Biochemist: The site on this PDZ domain-containing protein from Symbiodiniaceae offers a strand with backbone groups to hydrogen-bond, and hydrophobic side chains set among charged ones. How does a minibinder satisfy all of that?

The target is: MFCHCCASDDKENQLDLAPELKTTPKAFGTLADEVQEDDSRFIVVLKGGTGSFGLSVDRSNSVCVIVRDVTGGAAAIWNESNPTKQIKPFDQILEVNGEPCSGEDISSKLEDRDVKDIRLTVKRPEERTLVLHKPGRLGIDVNYRKTSAKPWIASVGSGLVAEWNKAKPEMAVAANDRIVSVNGHSGATDILLEKLRSSDDTMVLTVMHYDT

The starting binder is: SSLILSAVIEKGYTNLTEEQEKYLEELDEDLSEEQIQELVSKVEQVDKGASLKEMMRMVRSIANKYIISKRID

The predicted pose of the binder on its target:
Amino acid sequence: MFCHCCASDDKENQLDLAPELKTTPKAFGTLADEVQEDDSRFIVVLKGGTGSFGLSVDRSNSVCVIVRDVTGGAAAIWNESNPTKQIKPFDQILEVNGEPCSGEDISSKLEDRDVKDIRLTVKRPEERTLVLHKPGRLGIDVNYRKTSAKPWIASVGSGLVAEWNKAKPEMAVAANDRIVSVNGHSGATDILLEKLRSSDDTMVLTVMHYDT
Amino acid sequence: SSLILSAVIEKGYTNLTEEQEKYLEELDEDLSEEQIQELVSKVEQVDKGASLKEMMRMVRSIANKYIISKRID
């Protein structure tokens, strides 16, 4: 019996494995429903007809669209009704109505006053903390737009962060991770950049890590 | 001393608030040389009939689309 069971041969050959990684529940309505929590993914249904969906997104990085905040509306109702699958800040939106998330498309749908429901595939990021000790350069490039909730790592070059990644691969940071605090400061991008350039002997970075 | 602020002033908009001036100066610090030149070009192309409010709205709309990159050493 190959079902993996019901997920059909994840272990034997990896064709459309449900859950271990880049599996998307594209053909929603199949048995994919039961794999929603296996790696921090879950389905959210925002009910139409309430005047607003109450979900603010940060689409400033088109590769990694994330939740900025739940401000009310259908999203707040979802969170009240689904305490184990609440939408939270920094959650990644992977799909909208079964299609890979597009920053333009999701903004259009969230502004739409139609009565149609919106179905989201959401993934919880992993929070990771680095402790880096000078001397040495951090060795990262950081990107943001004026509309970004937090800046993201564009790349990791040579330096303290690369050394961290080699020493602790299970806590590595990568492109598209969002920097959420530096030495305990969690302010806006400008404040985070200022702290990243400080001369402190110890640099403590907290990021939200995304499998992109 | 901002190139973007200078372009706005040379276009004839001399009644900016302190907040508007600070915003334009910060753009010069944030944007790449290519982005600054593109934005300056857009400011120069604005119809002389446009209000300062319309100019600033255009500048913010364009600037919000740029990815700003910072090297952290």

Structural biologist: Every structure and outcome here is computed, not measured. The binder's C-terminal strand pairs with the target's backbone at Gly139, Ile140, Val142 and Tyr144, while its helices reach the target's loop from Arg145 to Thr147.

Biochemist: The first candidate has phenylalanine in place of Lys65, in the binder's fourth helix, where there is a backbone hydrogen bond to target Arg145. What is the expected affinity change?

Structural biologist: An increase, making this the best design so far. The same bond remains, so the contacts don't explain the predicted gain.

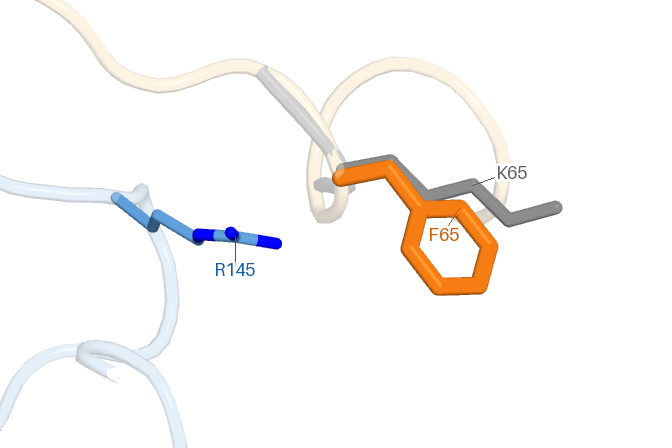
Phenylalanine (new, orange) in place of binder Lys65 (old, gray), with target Arg145 in blue. In every panel, a dashed line is a polar contact in that particular model; the description keeps to bonds found in a majority of the models.

Biochemist: Building on that, how is the thermodynamic favourability of binding affected by aspartate in place of neighbouring Asn64, which rests against target Thr147?

Structural biologist: It is predicted to stay about the same, so asparagine remains. Aspartate also touches Thr147, and its similar size probably suffices there.

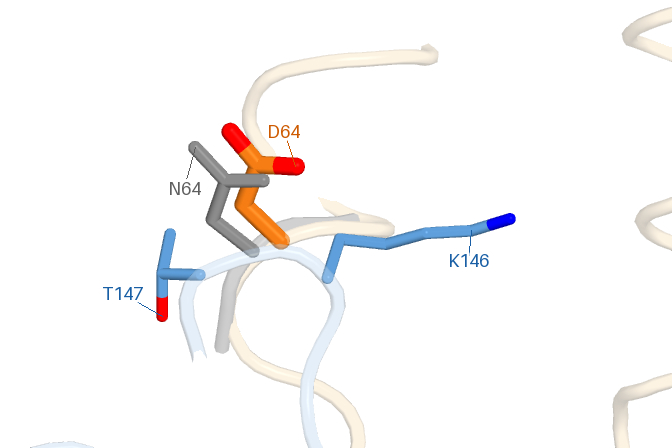
Aspartate in place of Asn64, with target Lys146 and Thr147.

Biochemist: Ile68, in the binder's strand, pairs backbones with target Tyr144 and lies against both Tyr144 and Lys146. Briefly: leucine in place of Ile68, and binding?

Structural biologist: It greatly impairs predicted binding, so isoleucine stays. Leucine keeps both interactions with Tyr144 but loses the Lys146 contact. The two are isomers, which suggests that side-chain shape matters here.

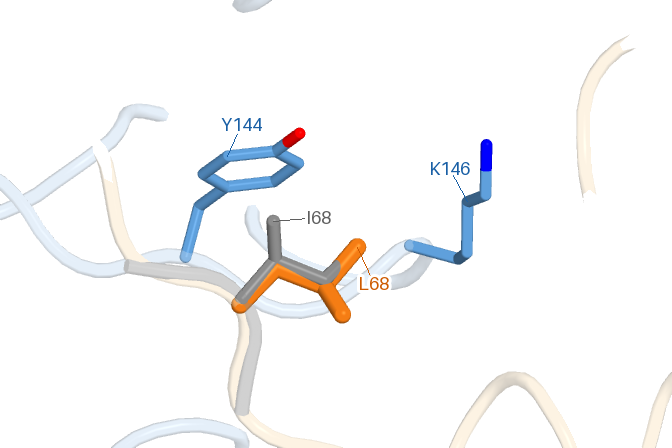
Leucine in place of Ile68, with target Tyr144 and Lys146.

Biochemist: Now take aspartate in place of Asn64, beside target Thr147, with glutamate in place of Ile72. This strand residue nestles among target Leu138, Ile140, Leu196 and Arg197, and bonds to the backbone of Gly139 and Ile140. What affinity change is expected?

Structural biologist: A large decrease, and neither swap is kept. No reliable pose emerges. Since the aspartate alone changes little, the likely cause is glutamate's charge being forced into a largely hydrophobic pocket.

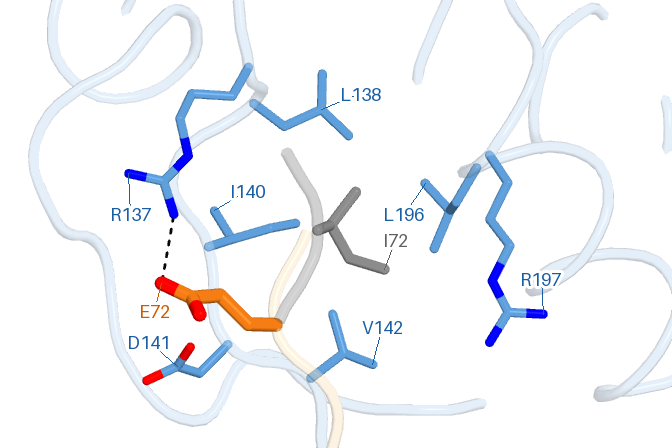
Glutamate in place of Ile72, with target Leu138, Ile140, Leu196 and Arg197.

Biochemist: The next candidate has tyrosine in place of Phe65, with its backbone bond to target Arg145, and valine in place of Ile68, against target Tyr144 and Lys146. How is the favourability of binding affected?

Structural biologist: It is computed to fall sharply, so both are dropped. The binder's placement becomes uncertain. Valine may be too short to fill isoleucine's space, but its effect can't be separated from the tyrosine's.

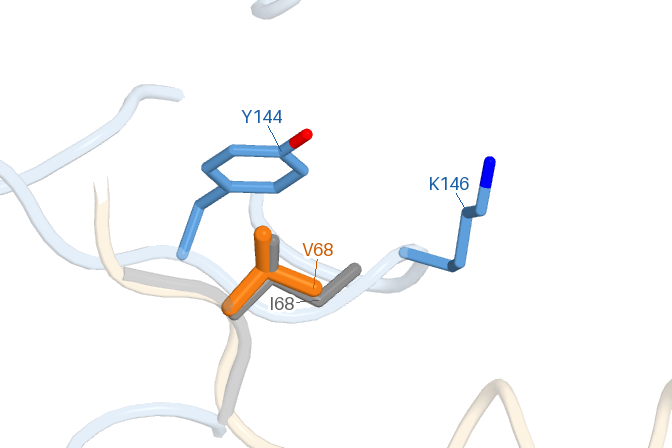
Valine in place of Ile68, with target Tyr144 and Lys146.

Biochemist: Arg71, in the binder's strand, lies against target Asp141, forms a salt bridge with it, and has a backbone hydrogen bond to target Arg197. What does tyrosine in place of Arg71 do to binding?

Structural biologist: It is predicted to impair it severely, and arginine stays. There is no trustworthy pose to inspect, but a neutral tyrosine cannot form that salt bridge, which plausibly accounts for the loss.

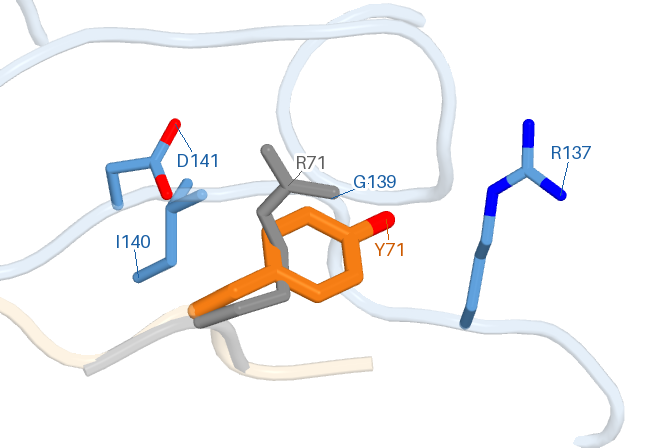
Tyrosine in place of Arg71, with target Arg137, Gly139, Ile140 and Asp141.

Biochemist: In the loop before the binder's strand, Ile67 touches target Asn143 and Arg145. What is the expected affinity change with tryptophan in its place?

Structural biologist: A steep decrease, so the swap is discarded. The complex has no dependable arrangement. Tryptophan's double ring may simply be too bulky for the space beside those residues.

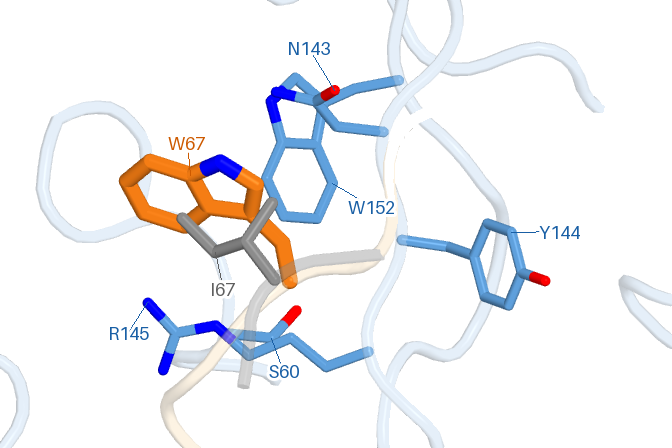
Tryptophan in place of Ile67, with target Asn143, Tyr144, Arg145 and Trp152.

Biochemist: In the same loop, Tyr66 only grazes target Tyr144 and Arg145. How does thermodynamic favourability respond to valine in place of Tyr66, together with valine in place of Ile68, against target Tyr144 and Lys146?

Structural biologist: It goes far down in the prediction, and neither is carried forward. The pose is unresolved. Both candidates with Val68 fare poorly, which casts suspicion on it, though neither isolates it.

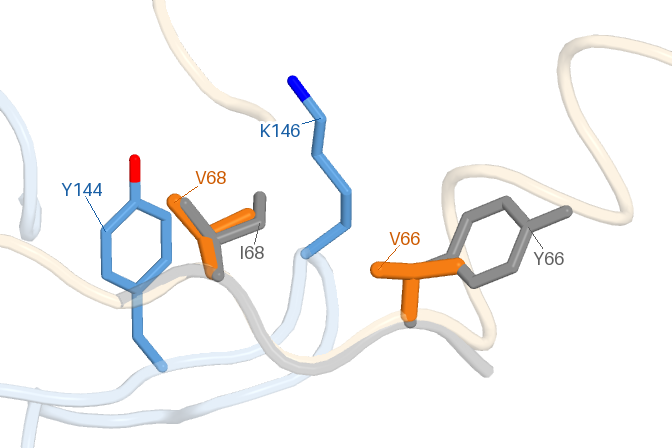
Valines in place of Tyr66 and Ile68, with target Tyr144 and Lys146.

Biochemist: Starting from those same contacts, what about phenylalanine in place of Tyr66 and asparagine in place of Ile68?

Structural biologist: They badly impair modelled binding, so the best design so far stands. Again the binder can't be placed with confidence. A polar amide probably substitutes poorly for isoleucine against the target's tyrosine ring, although the swap at 66 may contribute.

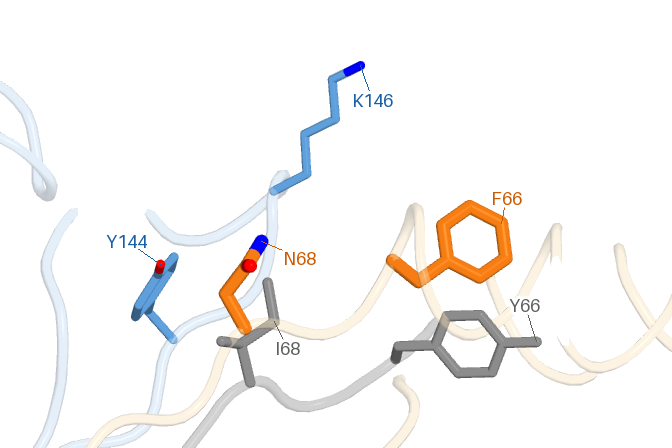
Phenylalanine in place of Tyr66 and asparagine in place of Ile68, with target Tyr144 and Lys146.

Biochemist: Back in the binder's fourth helix, Phe65 has its backbone bond to target Arg145. What affinity change is expected for asparagine in place of Phe65?

Structural biologist: An increase, and this becomes the best design so far. The bond persists with lysine, phenylalanine and asparagine alike, so it doesn't explain their order. Asparagine might suit the backbone shape where the helix ends, but that is conjecture.

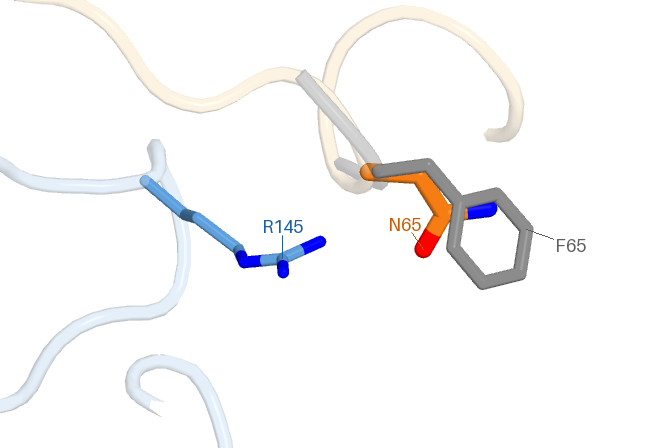
Asparagine in place of Phe65, with target Arg145.

Biochemist: With Asn65 retained, Ile68 still sits against target Tyr144 and Lys146. How is the favourability of binding affected by phenylalanine in place of Ile68?

Structural biologist: It is predicted to drop a long way, so isoleucine remains. Phenylalanine touches both residues and keeps the backbone bond to Tyr144, leaving no lost contact to blame. Perhaps its flat ring fits less well.

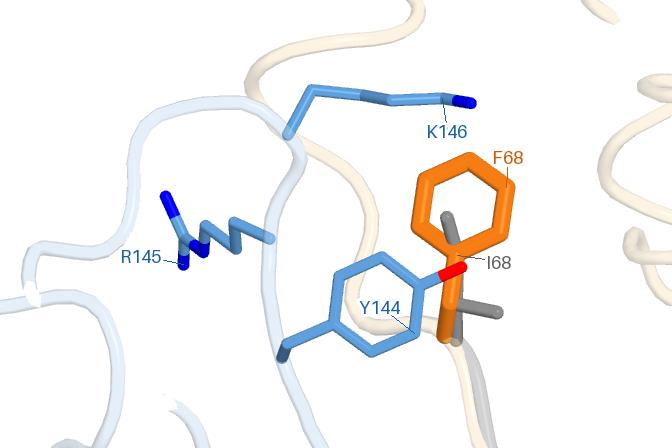
Phenylalanine in place of Ile68, with target Tyr144, Arg145 and Lys146.

Biochemist: Asp30, in the binder's second helix, forms a salt bridge with target Lys146. Briefly: glycine in place of Asp30, and binding?

Structural biologist: It strongly impairs computed binding and is not kept. Glycine makes no lasting target contact. Elsewhere, binder Glu29 gains a salt bridge with target Arg197, while binder Lys70 meets target Tyr144 and comes near the like charge of Arg197. Losing the Lys146 bridge probably hurts, and glycine may also loosen the helix.

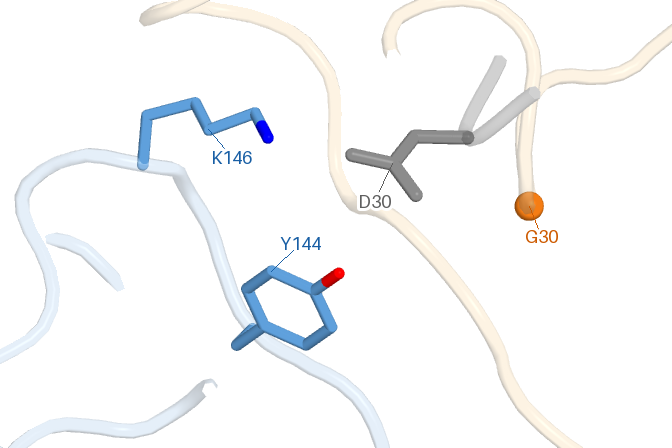
Glycine in place of Asp30, with target Tyr144 and Lys146.

Biochemist: What is the expected affinity change for proline in place of Ile68, given that residue's backbone pairing with target Tyr144 and its contacts with Tyr144 and Lys146?

Structural biologist: A large decrease, so proline is set aside. It keeps a backbone bond and contact with Tyr144, but not the Lys146 contact, and the binder shifts. Binder Asp30, Asn64 and Asn65 lose their holds on target Lys146, Thr147 and Arg145, respectively. Instead, binder Gln20 hydrogen-bonds to target Glu111, and binder Glu26 forms a salt bridge with target Arg68. Proline's ring likely distorts the strand.

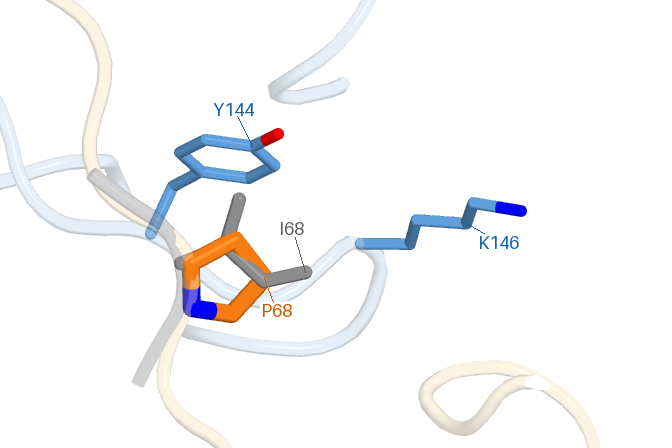
Proline in place of Ile68, with target Tyr144 and Lys146.

Biochemist: Consider tyrosine in place of Ile67, which now touches target Asn143, Arg145 and Trp152, plus serine in place of the terminal Asp73, which rests on target Arg137. What happens to thermodynamic favourability?

Structural biologist: It is predicted to fall steeply, and both swaps are dropped. No convincing pose results. Tyrosine may crowd position 67, as tryptophan seems to, or removing a negative charge near Arg137 may matter. This candidate can't distinguish the two.

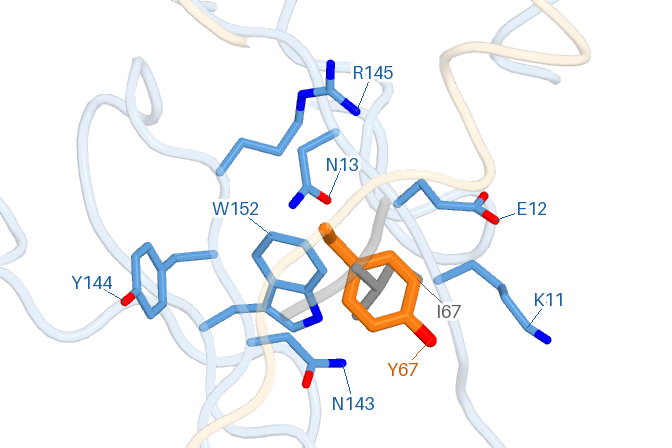
Tyrosine in place of Ile67, with target Asn143, Tyr144, Arg145 and Trp152.

Biochemist: Next is glutamate in place of Asp30, the partner of target Lys146, with phenylalanine in place of Met58, a fourth-helix residue with no persistent target contact. Briefly: this pair and binding?

Structural biologist: It improves predicted binding, giving a new best design so far. Glu30 keeps the salt bridge and also touches and hydrogen-bonds to target Tyr144, while binder Leu27 settles against Lys146. Phe58 makes no steady contact either. Glutamate's longer reach is a plausible reason, but the swaps arrive together, so neither earns sole credit.

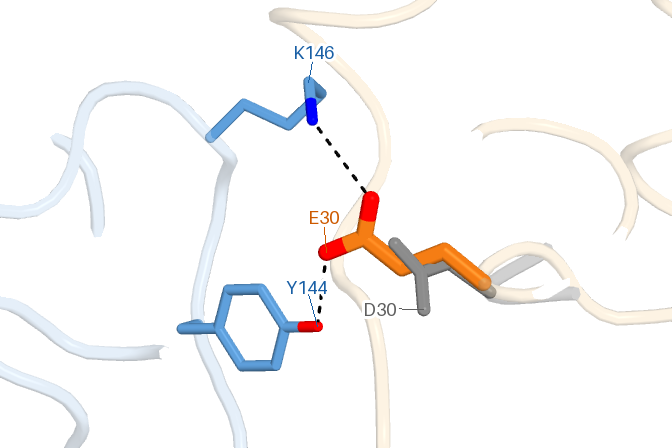
Glutamate in place of Asp30, with target Tyr144 and Lys146.

Biochemist: From there, take serine in place of Leu27, which leans on target Lys146 from the second helix, and phenylalanine in place of Glu30, which engages both Tyr144 and Lys146. What affinity change is expected?

Structural biologist: A large decrease, so neither is adopted. Ser27 has no stable contact, and Phe30 only rests against Lys146, without the salt bridge or the Tyr144 interactions. Losses at either position could be responsible.

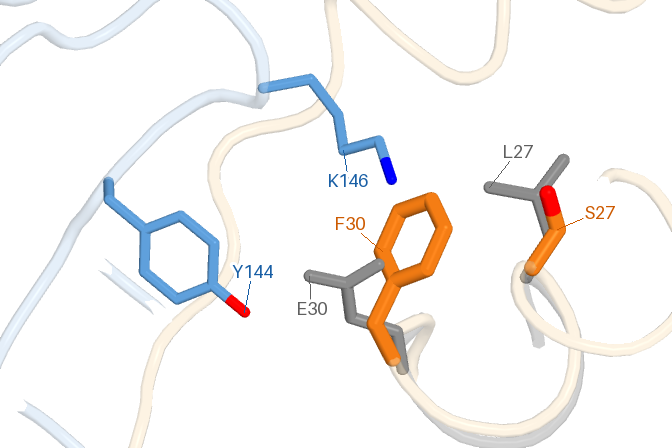
Serine in place of Leu27 and phenylalanine in place of Glu30, with target Tyr144 and Lys146.

Biochemist: Which design comes out best overall?

Structural biologist: The one with glutamate in place of Asp30, phenylalanine in place of Met58 and asparagine in place of Lys65. It is predicted to bind far better than the start, with a confidently modelled interface.

Its sequence is: SSLILSAVIEKGYTNLTEEQEKYLEELDEELSEEQIQELVSKVEQVDKGASLKEMMRFVRSIANNYIISKRID

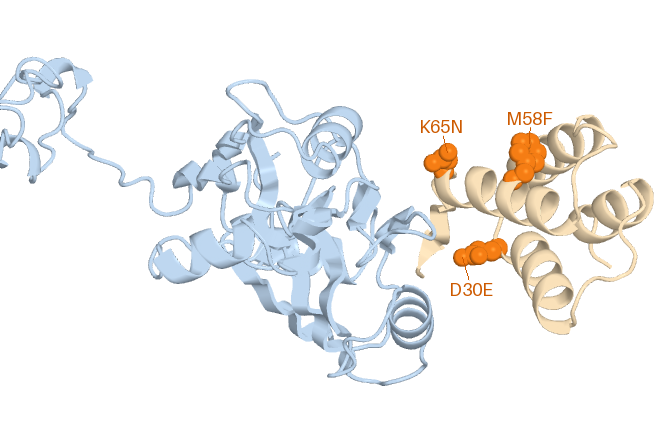
The final complex, with the target pale blue, the binder pale orange, and binder Glu30, Phe58 and Asn65 as orange spheres.

Biochemist: So what does this target want from a binder?

Structural biologist: The predictions favour a strand that pairs with the target's backbone through binder positions 68, 70 and 72. They favour hydrophobic Ile72 in the pocket lined by target Leu138, Ile140 and Leu196, positive Arg71 opposite target Asp141, and compact, branched isoleucines at 67 and 68. From the helices, they favour a carboxylate at 30 facing target Lys146, best as glutamate accompanied by Phe58 and Leu27, and asparagine at 65. Position 64 accepts asparagine or aspartate.

They argue against a charge at 72, bulky aromatics at 67, tyrosine at 71 and losing the acid at 30. Every candidate that replaces Ile68 is predicted to bind far worse, even with leucine, so hydrophobicity alone seems not to be enough there.